# Fitting a nanobody to a bacterial PIN domain

The site on this bacterial PIN domain-containing protein mixes acidic side chains with leucines, isoleucines and valines. A binder has to cover the greasy surface while compensating any carboxylate that it deprives of water.

Target sequence: MAKVYIETSIVSYLTARPSNNLIAAAWQKGTADWWETQRKRFSLYISEVVIEEAGRGDESAASRRLAILEDIEILQLDEKSVELSKALIGEGGIPKKALDDALHVAVSAVNRMDFLLTWNCRHIDNAEKKPKIRAIIENHGYHCPEIATPIELMGVYDDD

Starting nanobody sequence: QVQLVESGGGLVQPGRSLRLSCAASGYLLDYFWQAWYRQAPGKQRELVASIMRDGTINYADSVKGRFTISRDNGKNTVYLQMNSLKPEDTAVYYCNVLRPVYWGQGTQVTVSS

Folding the sequences together gives this model.
């Protein structure tokens, strides 16, 4: 089965209260649909970075986010991932203020994920930044996962 | 593997001080928040103090002004300086990195006459 890294924004949209912002509500709906109908097609992974982010803030909200993650395999942050994250920042793929975003990308590449599932369109799933992110990862000897939103990873039935 | 080793607990008289240390193996302290929790007999484990990656510090109301959390990233060690100890501070103190993942085995602090 293909390996999908679940980035923290996915968990946030799964557990957030319904929004009256139209775009946020659509992303909440798209995330819930992917989670309910598509996730069993894949081997799911998170990392220690996801757990760190999910544990922040209000204790009640953090507990709900952590509960969603309880049965998902956790990738450990290792030296290779830290080194690649520094390269992503130092070579201009991800800004230094976004260390956690660089860590998500690095962990997913080092651990050979097929997909990185995210709503972070500013620093991760950004069409202007992805070519440089991919180049940095590949120049360091890793395969870059396909970075996608939940809507982009919905199954399409063909009559096979 | 990440290991957390607490030290510095013991039996002390009220009003005295203790300094707890938590030595972490590996390089987790630069990337994750650290915390001290405590658990008294028959009570739930409670947060005592936390320090975020950016240096932001939080304390439980019951220990503010008496306890100080700090860390030395060069030694991969986080500290809890406990001053003006009271009998109600008696508990097992746990070092925590990355809730809920890494916990130390705990060190006993007993404050008694």
């Amino acid at each position: 089965m293909a390996k999908v890294y679940i980035e923290t924004s996915i968990v946030s949209y799964l557990t957030a209260r319904p929004s009256n912002n139209l775009i946020a509500a659509a992303w909440q709906k798209g995330t819930a649909d992917w989670w309910e109908t598509q996730r069993k097609r894949f081997s799911l992974y998170i990392s220690e970075v996801v757990i760190e982010e999910a544990g922040r803030g209000d204790e009640s909200a953090a507990s709900r986010r952590l509960a969603i993650l309880e049965d998902i395999e956790i990738l450990q942050l290792d030296e290779k991932s830290v080194e690649l994250s520094k390269a992503l920042i130092g070579e201009g793929g991800i800004p230094k203020k976004a260390l956690d975003d660089a860590l998500h990308v690095a962990v997913s590449a080092v651990n050979r994920m097929d997909f990185l599932l995210t709503w972070n369109c500013r620093h991760i799933d950004n069409a202007e930044k992805k070519p440089k992110i991919r180049a940095i990862i590949e120049n360091h000897g890793y395969h870059c996962p396909e970075i996608a939103t939940p809507i982009e990873l919905m199954g399409v039935y063909d009559d096979d | 593997q990440v290991q957390l080793v607490e030290s510095g607990g013991g039996l002390v008289q009220p009003g005295r001080s203790l300094r707890l240390s938590c030595a972490a193996s590996g390089y987790l302290l630069d990337y994750f928040w650290q915390a001290w929790y405590r658990q008294a007999p028959g009570k739930q484990r409670e947060l005592v103090a936390s320090i975020m990656r950016d240096g932001t510090i939080n304390y439980a109301d019951s220990v503010k002004g008496r306890f100080t959390i700090s860390r030395d990233n060069g030694k991969n060690t986080v500290y809890l300086q406990m001053n003006s100890l009271k009998p109600e501070d008696t508990a097992v103190y746990y070092c925590n990195v990355l809730r809920p993942v890494y916990w130390g085995q705990g060190t006993q602090v007993t404050v008694s006459s």

Numbering is sequential along each chain, without an antibody scheme. Structures and outcomes alike are computed, with each verdict drawn from a predicted interface rather than an experiment.

Initially, the binder's CDR1 loop rests Tyr31, Phe32 and Trp33 against the target. In CDR2, Arg53 pairs with target Asp100, and in CDR3, Leu98 and Tyr102 meet target Glu48. Each candidate makes substitutions in the incumbent, the best binder so far, and is compared with it.

1. A first look at arginine 99 to asparagine with valine 101 to arginine suggests better predicted binding. Both original CDR3 residues only graze the target. The new Arg101 lies against target Glu48 and Ile74 and forms a salt bridge with the glutamate, while binder Trp33 gains contact with target Ile51 and Gly55. The positive charge is plausibly better placed, and this candidate becomes the incumbent.

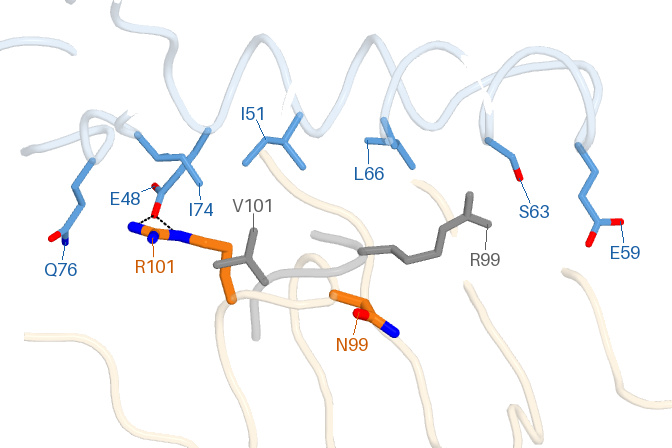
Arginine 99 to asparagine and valine 101 to arginine, old side chains gray and new orange, with target residues including Glu48, Ile51 and Ile74 in blue. Only one of the repeated predictions is pictured each time, with dashes for its possible hydrogen bonds; the text goes by what most predictions agree on, which may be fewer bonds.

2. With leucine 28 to isoleucine and proline 100 to lysine, predicted binding strength shrinks. Binder position 28 gives up target Leu77 and merely brushes target Glu48, while position 100 has no stable partner before or after. Binder Trp33 also loses its new packing. These uncompensated losses may explain the decline.

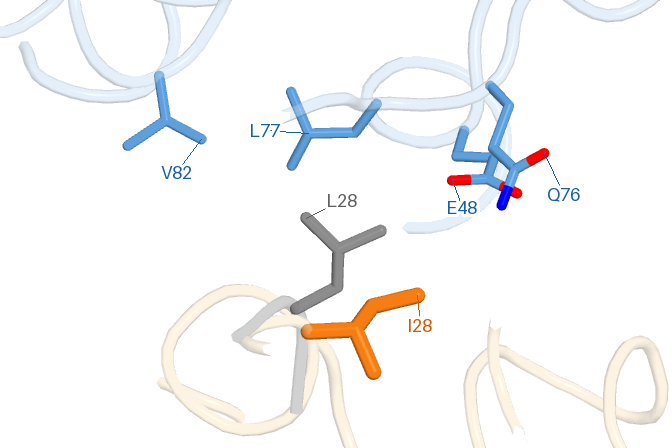
Leucine 28 to isoleucine near target Glu48 and Leu77.

3. Changing leucine 28 to asparagine, phenylalanine 32 to leucine and tyrosine 102 to alanine is expected to lower affinity sharply. Together, the original residues cover target Glu48, Glu52 and Leu77, with the tyrosine hydrogen bonding to Glu48. The candidate cannot be placed reliably, so its contacts are unknown and no single substitution takes the blame.

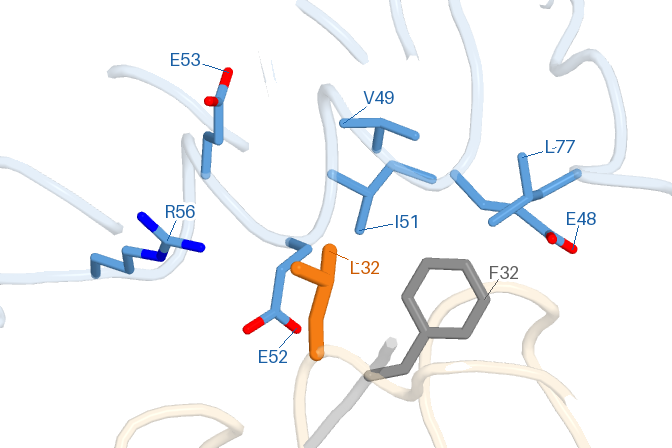
Phenylalanine 32 to leucine, overlaid on the incumbent's pose, near target Glu48, Glu52 and Leu77.

4. For tyrosine 27 to isoleucine, phenylalanine 32 to leucine and arginine 101 to lysine, computed affinity falls far below the incumbent's. The substitutions affect binder Tyr27's contact with target Asp78, the phenylalanine's packing and the salt bridge to target Glu48. Again no dependable pose emerges. Losing binder Phe32 is common to this candidate and the previous one, which makes it a suspect.

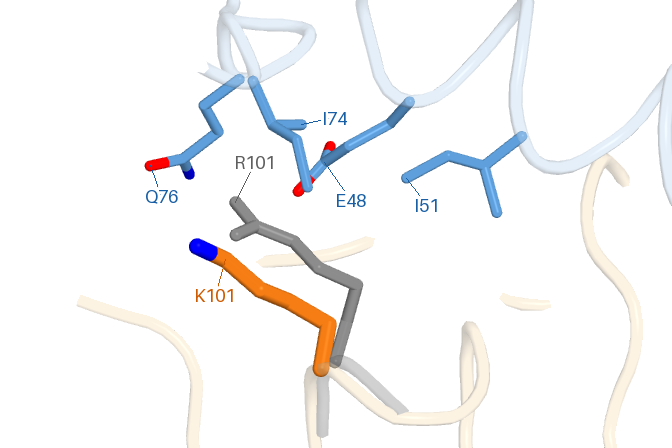
Arginine 101 to lysine, overlaid on the incumbent's pose, near target Glu48 and Ile74.

5. Under tyrosine 27 to alanine and leucine 28 to glutamine, the modelled interaction is strongly disfavoured. The original pair rests on target Asp78 and Leu77, whereas neither replacement holds a contact. A small residue beside a polar one probably leaves CDR1 too little nonpolar surface to grip this target loop.

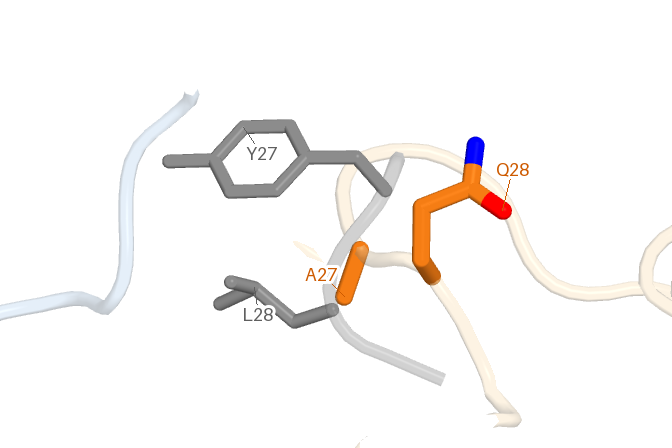
Tyrosine 27 to alanine and leucine 28 to glutamine, with the old binder overlaid on the new pose and no target residue near enough to draw.

6. Leucine 28 to isoleucine, tryptophan 33 to threonine and methionine 52 to tyrosine together seem to help predicted binding. Binder Thr33 sacrifices the indole's packing but keeps the backbone hydrogen bond to target Glu52 and adds another through its side chain. Binder Ile28 makes no lasting contact, and Tyr52 only skims target Arg56. A hydroxyl suits a carboxylate, so threonine is a plausible contributor, though untested alone. All three enter the incumbent.

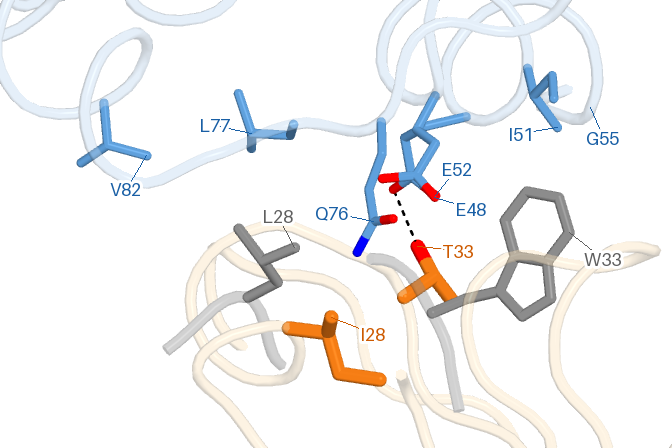
Tryptophan 33 to threonine and leucine 28 to isoleucine, with target Ile51, Glu52 and Leu77.

7. With tyrosine 31 to aspartate and arginine 101 to tryptophan, predicted binding strength drops steeply. Binder Tyr31 covers a hydrophobic patch of target Leu77, Val82, Leu99 and Leu103, where a carboxylate should be costly to bury. Tryptophan also cannot preserve the salt bridge to target Glu48. Either could matter, and there is no trustworthy pose to inspect.

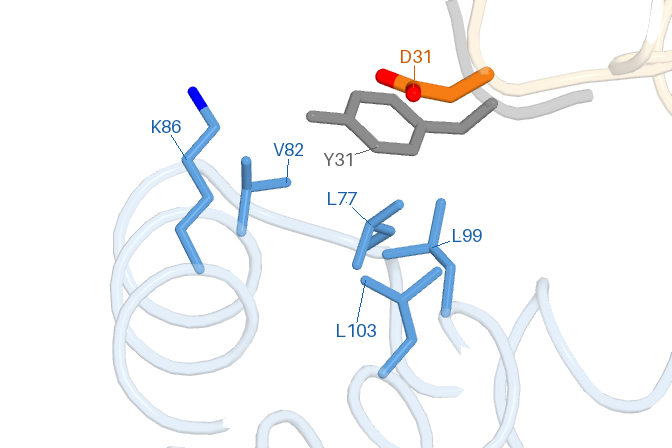
Tyrosine 31 to aspartate, overlaid on the incumbent's pose, near target Leu77, Val82, Leu99 and Leu103.

8. Changing leucine 29 to phenylalanine and proline 100 to lysine is expected to raise affinity. Where proline grazes target Ile51, lysine forms a salt bridge with target Glu59; binder position 29 stays without a steady partner. The pose shifts, so binder Ile28 takes over target Leu77 and Asp78 from binder Tyr27, and the binder's Gly26 backbone hydrogen bonds to target Gln76. The same lysine finds no partner in candidate 2, suggesting that its value depends on its surroundings. Both substitutions carry forward.

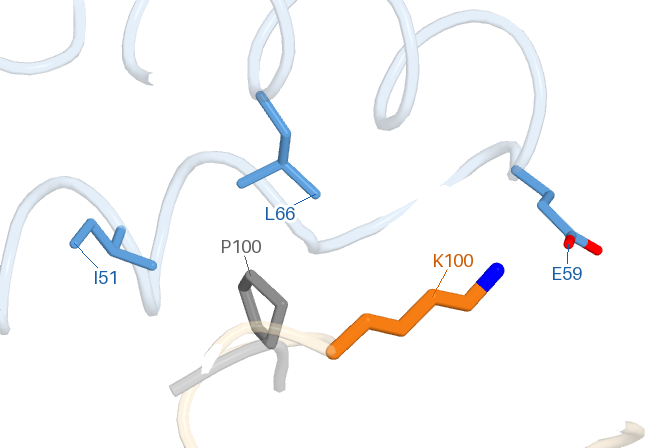
Proline 100 to lysine near target Ile51, Glu59 and Leu66.

9. For phenylalanine 32 to threonine with tyrosine 52 to tryptophan, modelled affinity is greatly decreased relative to the incumbent. The phenyl ring spans target Glu48, Glu52 and Leu77, but threonine scarcely reaches Glu52, and the hydrogen bond to target Gln76 disappears. The tryptophan's added packing against target Glu52 and Arg56 apparently cannot compensate.

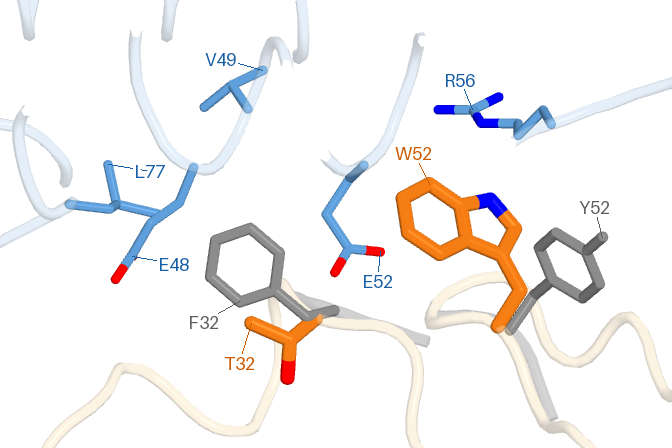
Phenylalanine 32 to threonine and tyrosine 52 to tryptophan, with target Glu48, Glu52, Arg56 and Leu77.

10. Under threonine 33 to valine and asparagine 99 to aspartate, the predicted interaction is heavily disfavoured. Valine loses the side-chain hydrogen bond to target Glu52. In the incumbent, binder Asn99 hydrogen bonds to the backbone of target Ile51 and Glu52 and touches target Gly55 and Leu66; aspartate retains only the glycine contact. Both substitutions roughly preserve shape while removing a donor, which points to hydrogen bonding, perhaps compounded by charge repulsion.

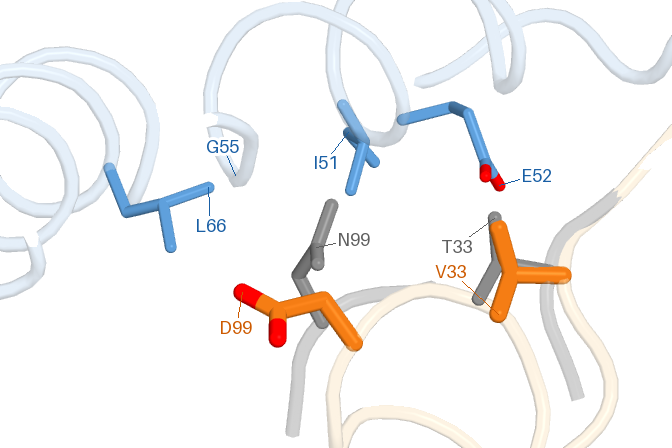
Threonine 33 to valine and asparagine 99 to aspartate, with target Ile51, Glu52, Gly55 and Leu66.

11. Arginine 53 to serine with arginine 101 to valine seems to hurt predicted binding. Serine abandons target Leu99 and the salt bridge to target Asp100. Binder Arg101 no longer bridges to target Glu48 in this incumbent, and valine preserves its contacts with target Ile51 and Ile74. Position 53 is thus the likelier cause, although binder Asn99 also loses part of its hold.

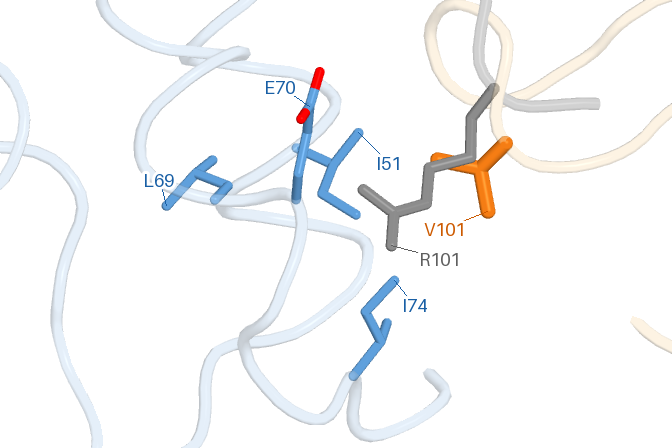
Arginine 101 to valine near target Ile51 and Ile74.

12. With isoleucine 28 to valine and arginine 101 to valine, computed binding strength shrinks greatly. Binder position 28 trades target Glu79 for Val82, position 101 loses target Ile74, and binder Arg53 leaves target Leu99. Shorter side chains may loosen the fit, but these modest changes do not fully explain so large a drop.

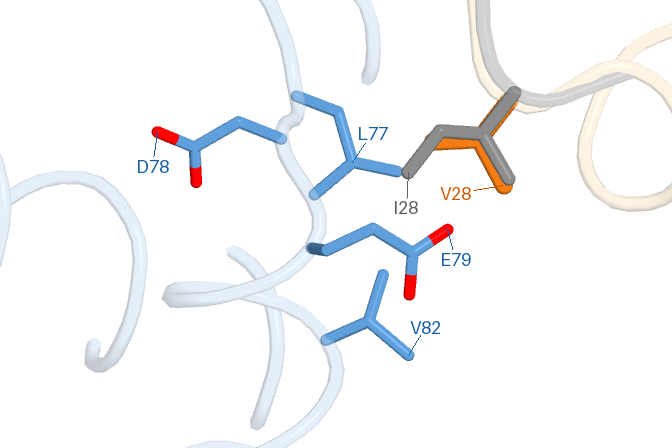
Isoleucine 28 to valine near target Leu77, Asp78, Glu79 and Val82.

13. Changing tyrosine 31 to tryptophan and leucine 98 to glutamine is expected to lower affinity severely. The larger ring loses target Val82 and Leu99 and meets target Asp100 instead. Glutamine gains a hydrogen bond to target Glu48 but leaves target Ile51, as does binder Arg101. The new polar contacts appear to be a poor exchange for hydrophobic packing.

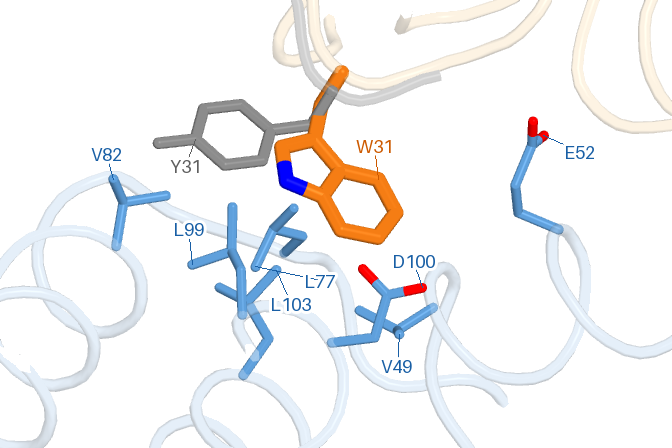
Tyrosine 31 to tryptophan near target Leu77, Val82, Leu99, Asp100 and Leu103.

14. For tyrosine 31 to leucine with threonine 33 to serine, predicted affinity is below the incumbent's. Serine keeps both hydrogen bonds to target Glu52, whereas leucine only brushes the hydrophobic patch that tyrosine covers. Insufficient reach at binder position 31 is the likelier explanation, though contacts with target Gln76 and Glu79 also lapse.

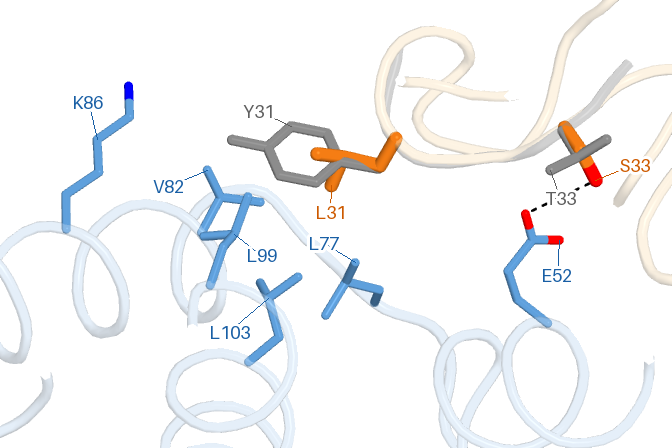
Tyrosine 31 to leucine and threonine 33 to serine, with target Glu52, Leu77, Val82, Leu99 and Leu103.

15. Under arginine 53 to glutamine and asparagine 99 to glutamate, the modelled interaction is disfavoured. Glutamine forfeits the salt bridge to target Asp100. Glutamate still packs, but loses asparagine's hydrogen bonds to the target backbone and brings a negative charge near target Glu52. Both changes probably worsen the match to an acidic surface.

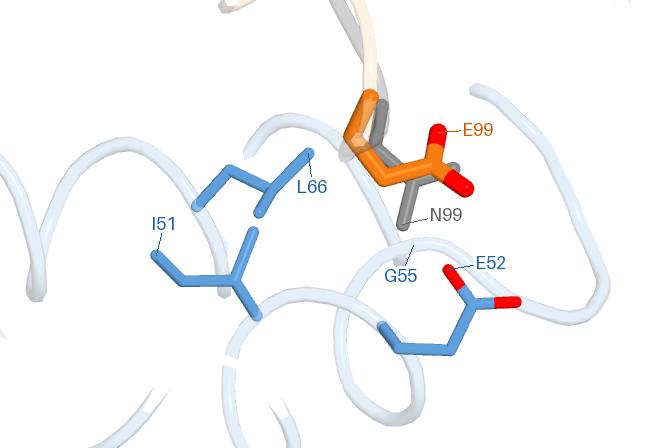
Asparagine 99 to glutamate near target Ile51, Glu52, Gly55 and Leu66.

16. Threonine 56 to serine with asparagine 99 to lysine appears to weaken predicted binding. Binder position 56 has no stable contact in either form. Lysine stays against target Gly55 and Leu66 and gains a salt bridge to target Glu59, but loses the hydrogen bonds to the target backbone. Even a complementary charge seems unable to replace them.

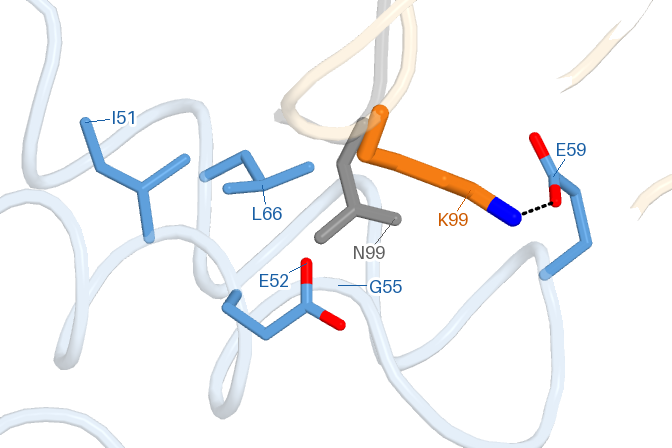
Asparagine 99 to lysine near target Gly55, Glu59 and Leu66.

17. Changing phenylalanine 32 to arginine and arginine 101 to lysine is expected to reduce affinity greatly. Binder Arg32 forms salt bridges with target Glu48 and Glu52, yet binder Ile28 and Tyr31 both lose target Leu77, and the bond to target Gln76 breaks. Lysine leaves target Ile51 and hardly reaches Ile74. The disrupted packing probably outweighs the added ion pairs.

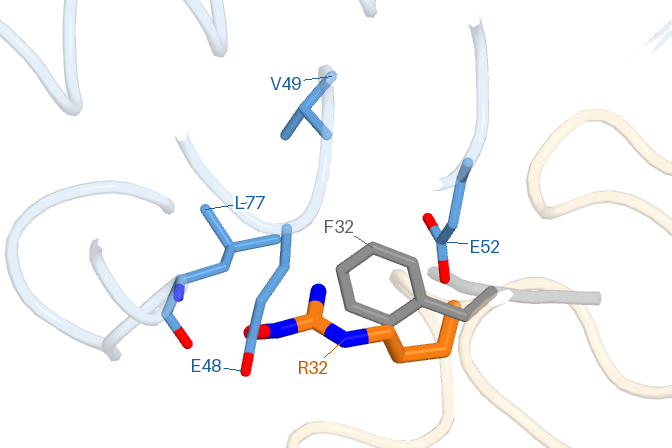
Phenylalanine 32 to arginine near target Glu48, Glu52 and Leu77.

Candidate 8 is the overall best, and is predicted to bind far better than the starting nanobody, with a confidently modelled interface. It combines the substitutions of candidates 1, 6 and 8.

Final sequence: QVQLVESGGGLVQPGRSLRLSCAASGYIFDYFTQAWYRQAPGKQRELVASIYRDGTINYADSVKGRFTISRDNGKNTVYLQMNSLKPEDTAVYYCNVLNKRYWGQGTQVTVSS

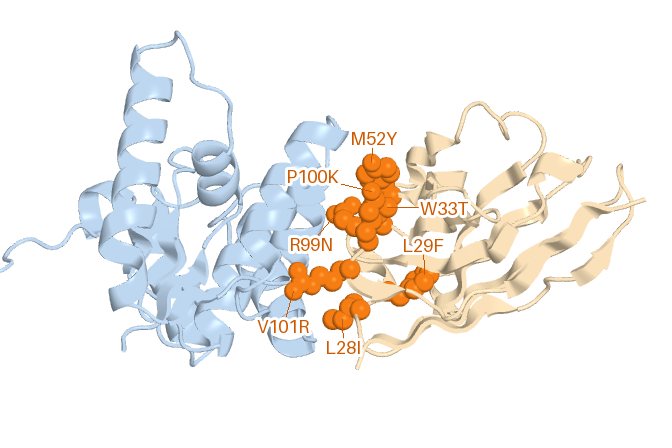
The final complex, target pale blue and binder pale orange, with side chains that differ from the start as orange spheres.

The predictions favour a binder that combines fitted packing with well-placed hydrogen bond donors, although every preference is inferred from substitutions made in groups. In CDR1, they favour Ile28 against the target loop around Leu77, Tyr31 on the hydrophobic patch, aromatic Phe32 across target Glu48, Glu52 and Leu77, and a small hydroxyl residue at position 33 for target Glu52. In CDR2, Arg53 supplies a positive partner for target Asp100. In CDR3, Leu98 and the long Arg101 side chain cover target Ile51, neutral Asn99 bonds to the target backbone, and Lys100 reaches target Glu59.

The predictions discourage replacing the rings at binder positions 31 and 32, putting either charge at position 99, or shortening the arginines at 53 and 101. Acidic as this site is, they favour positive charge where it reaches a carboxylate while leaving the central packing and hydrogen bonds in place.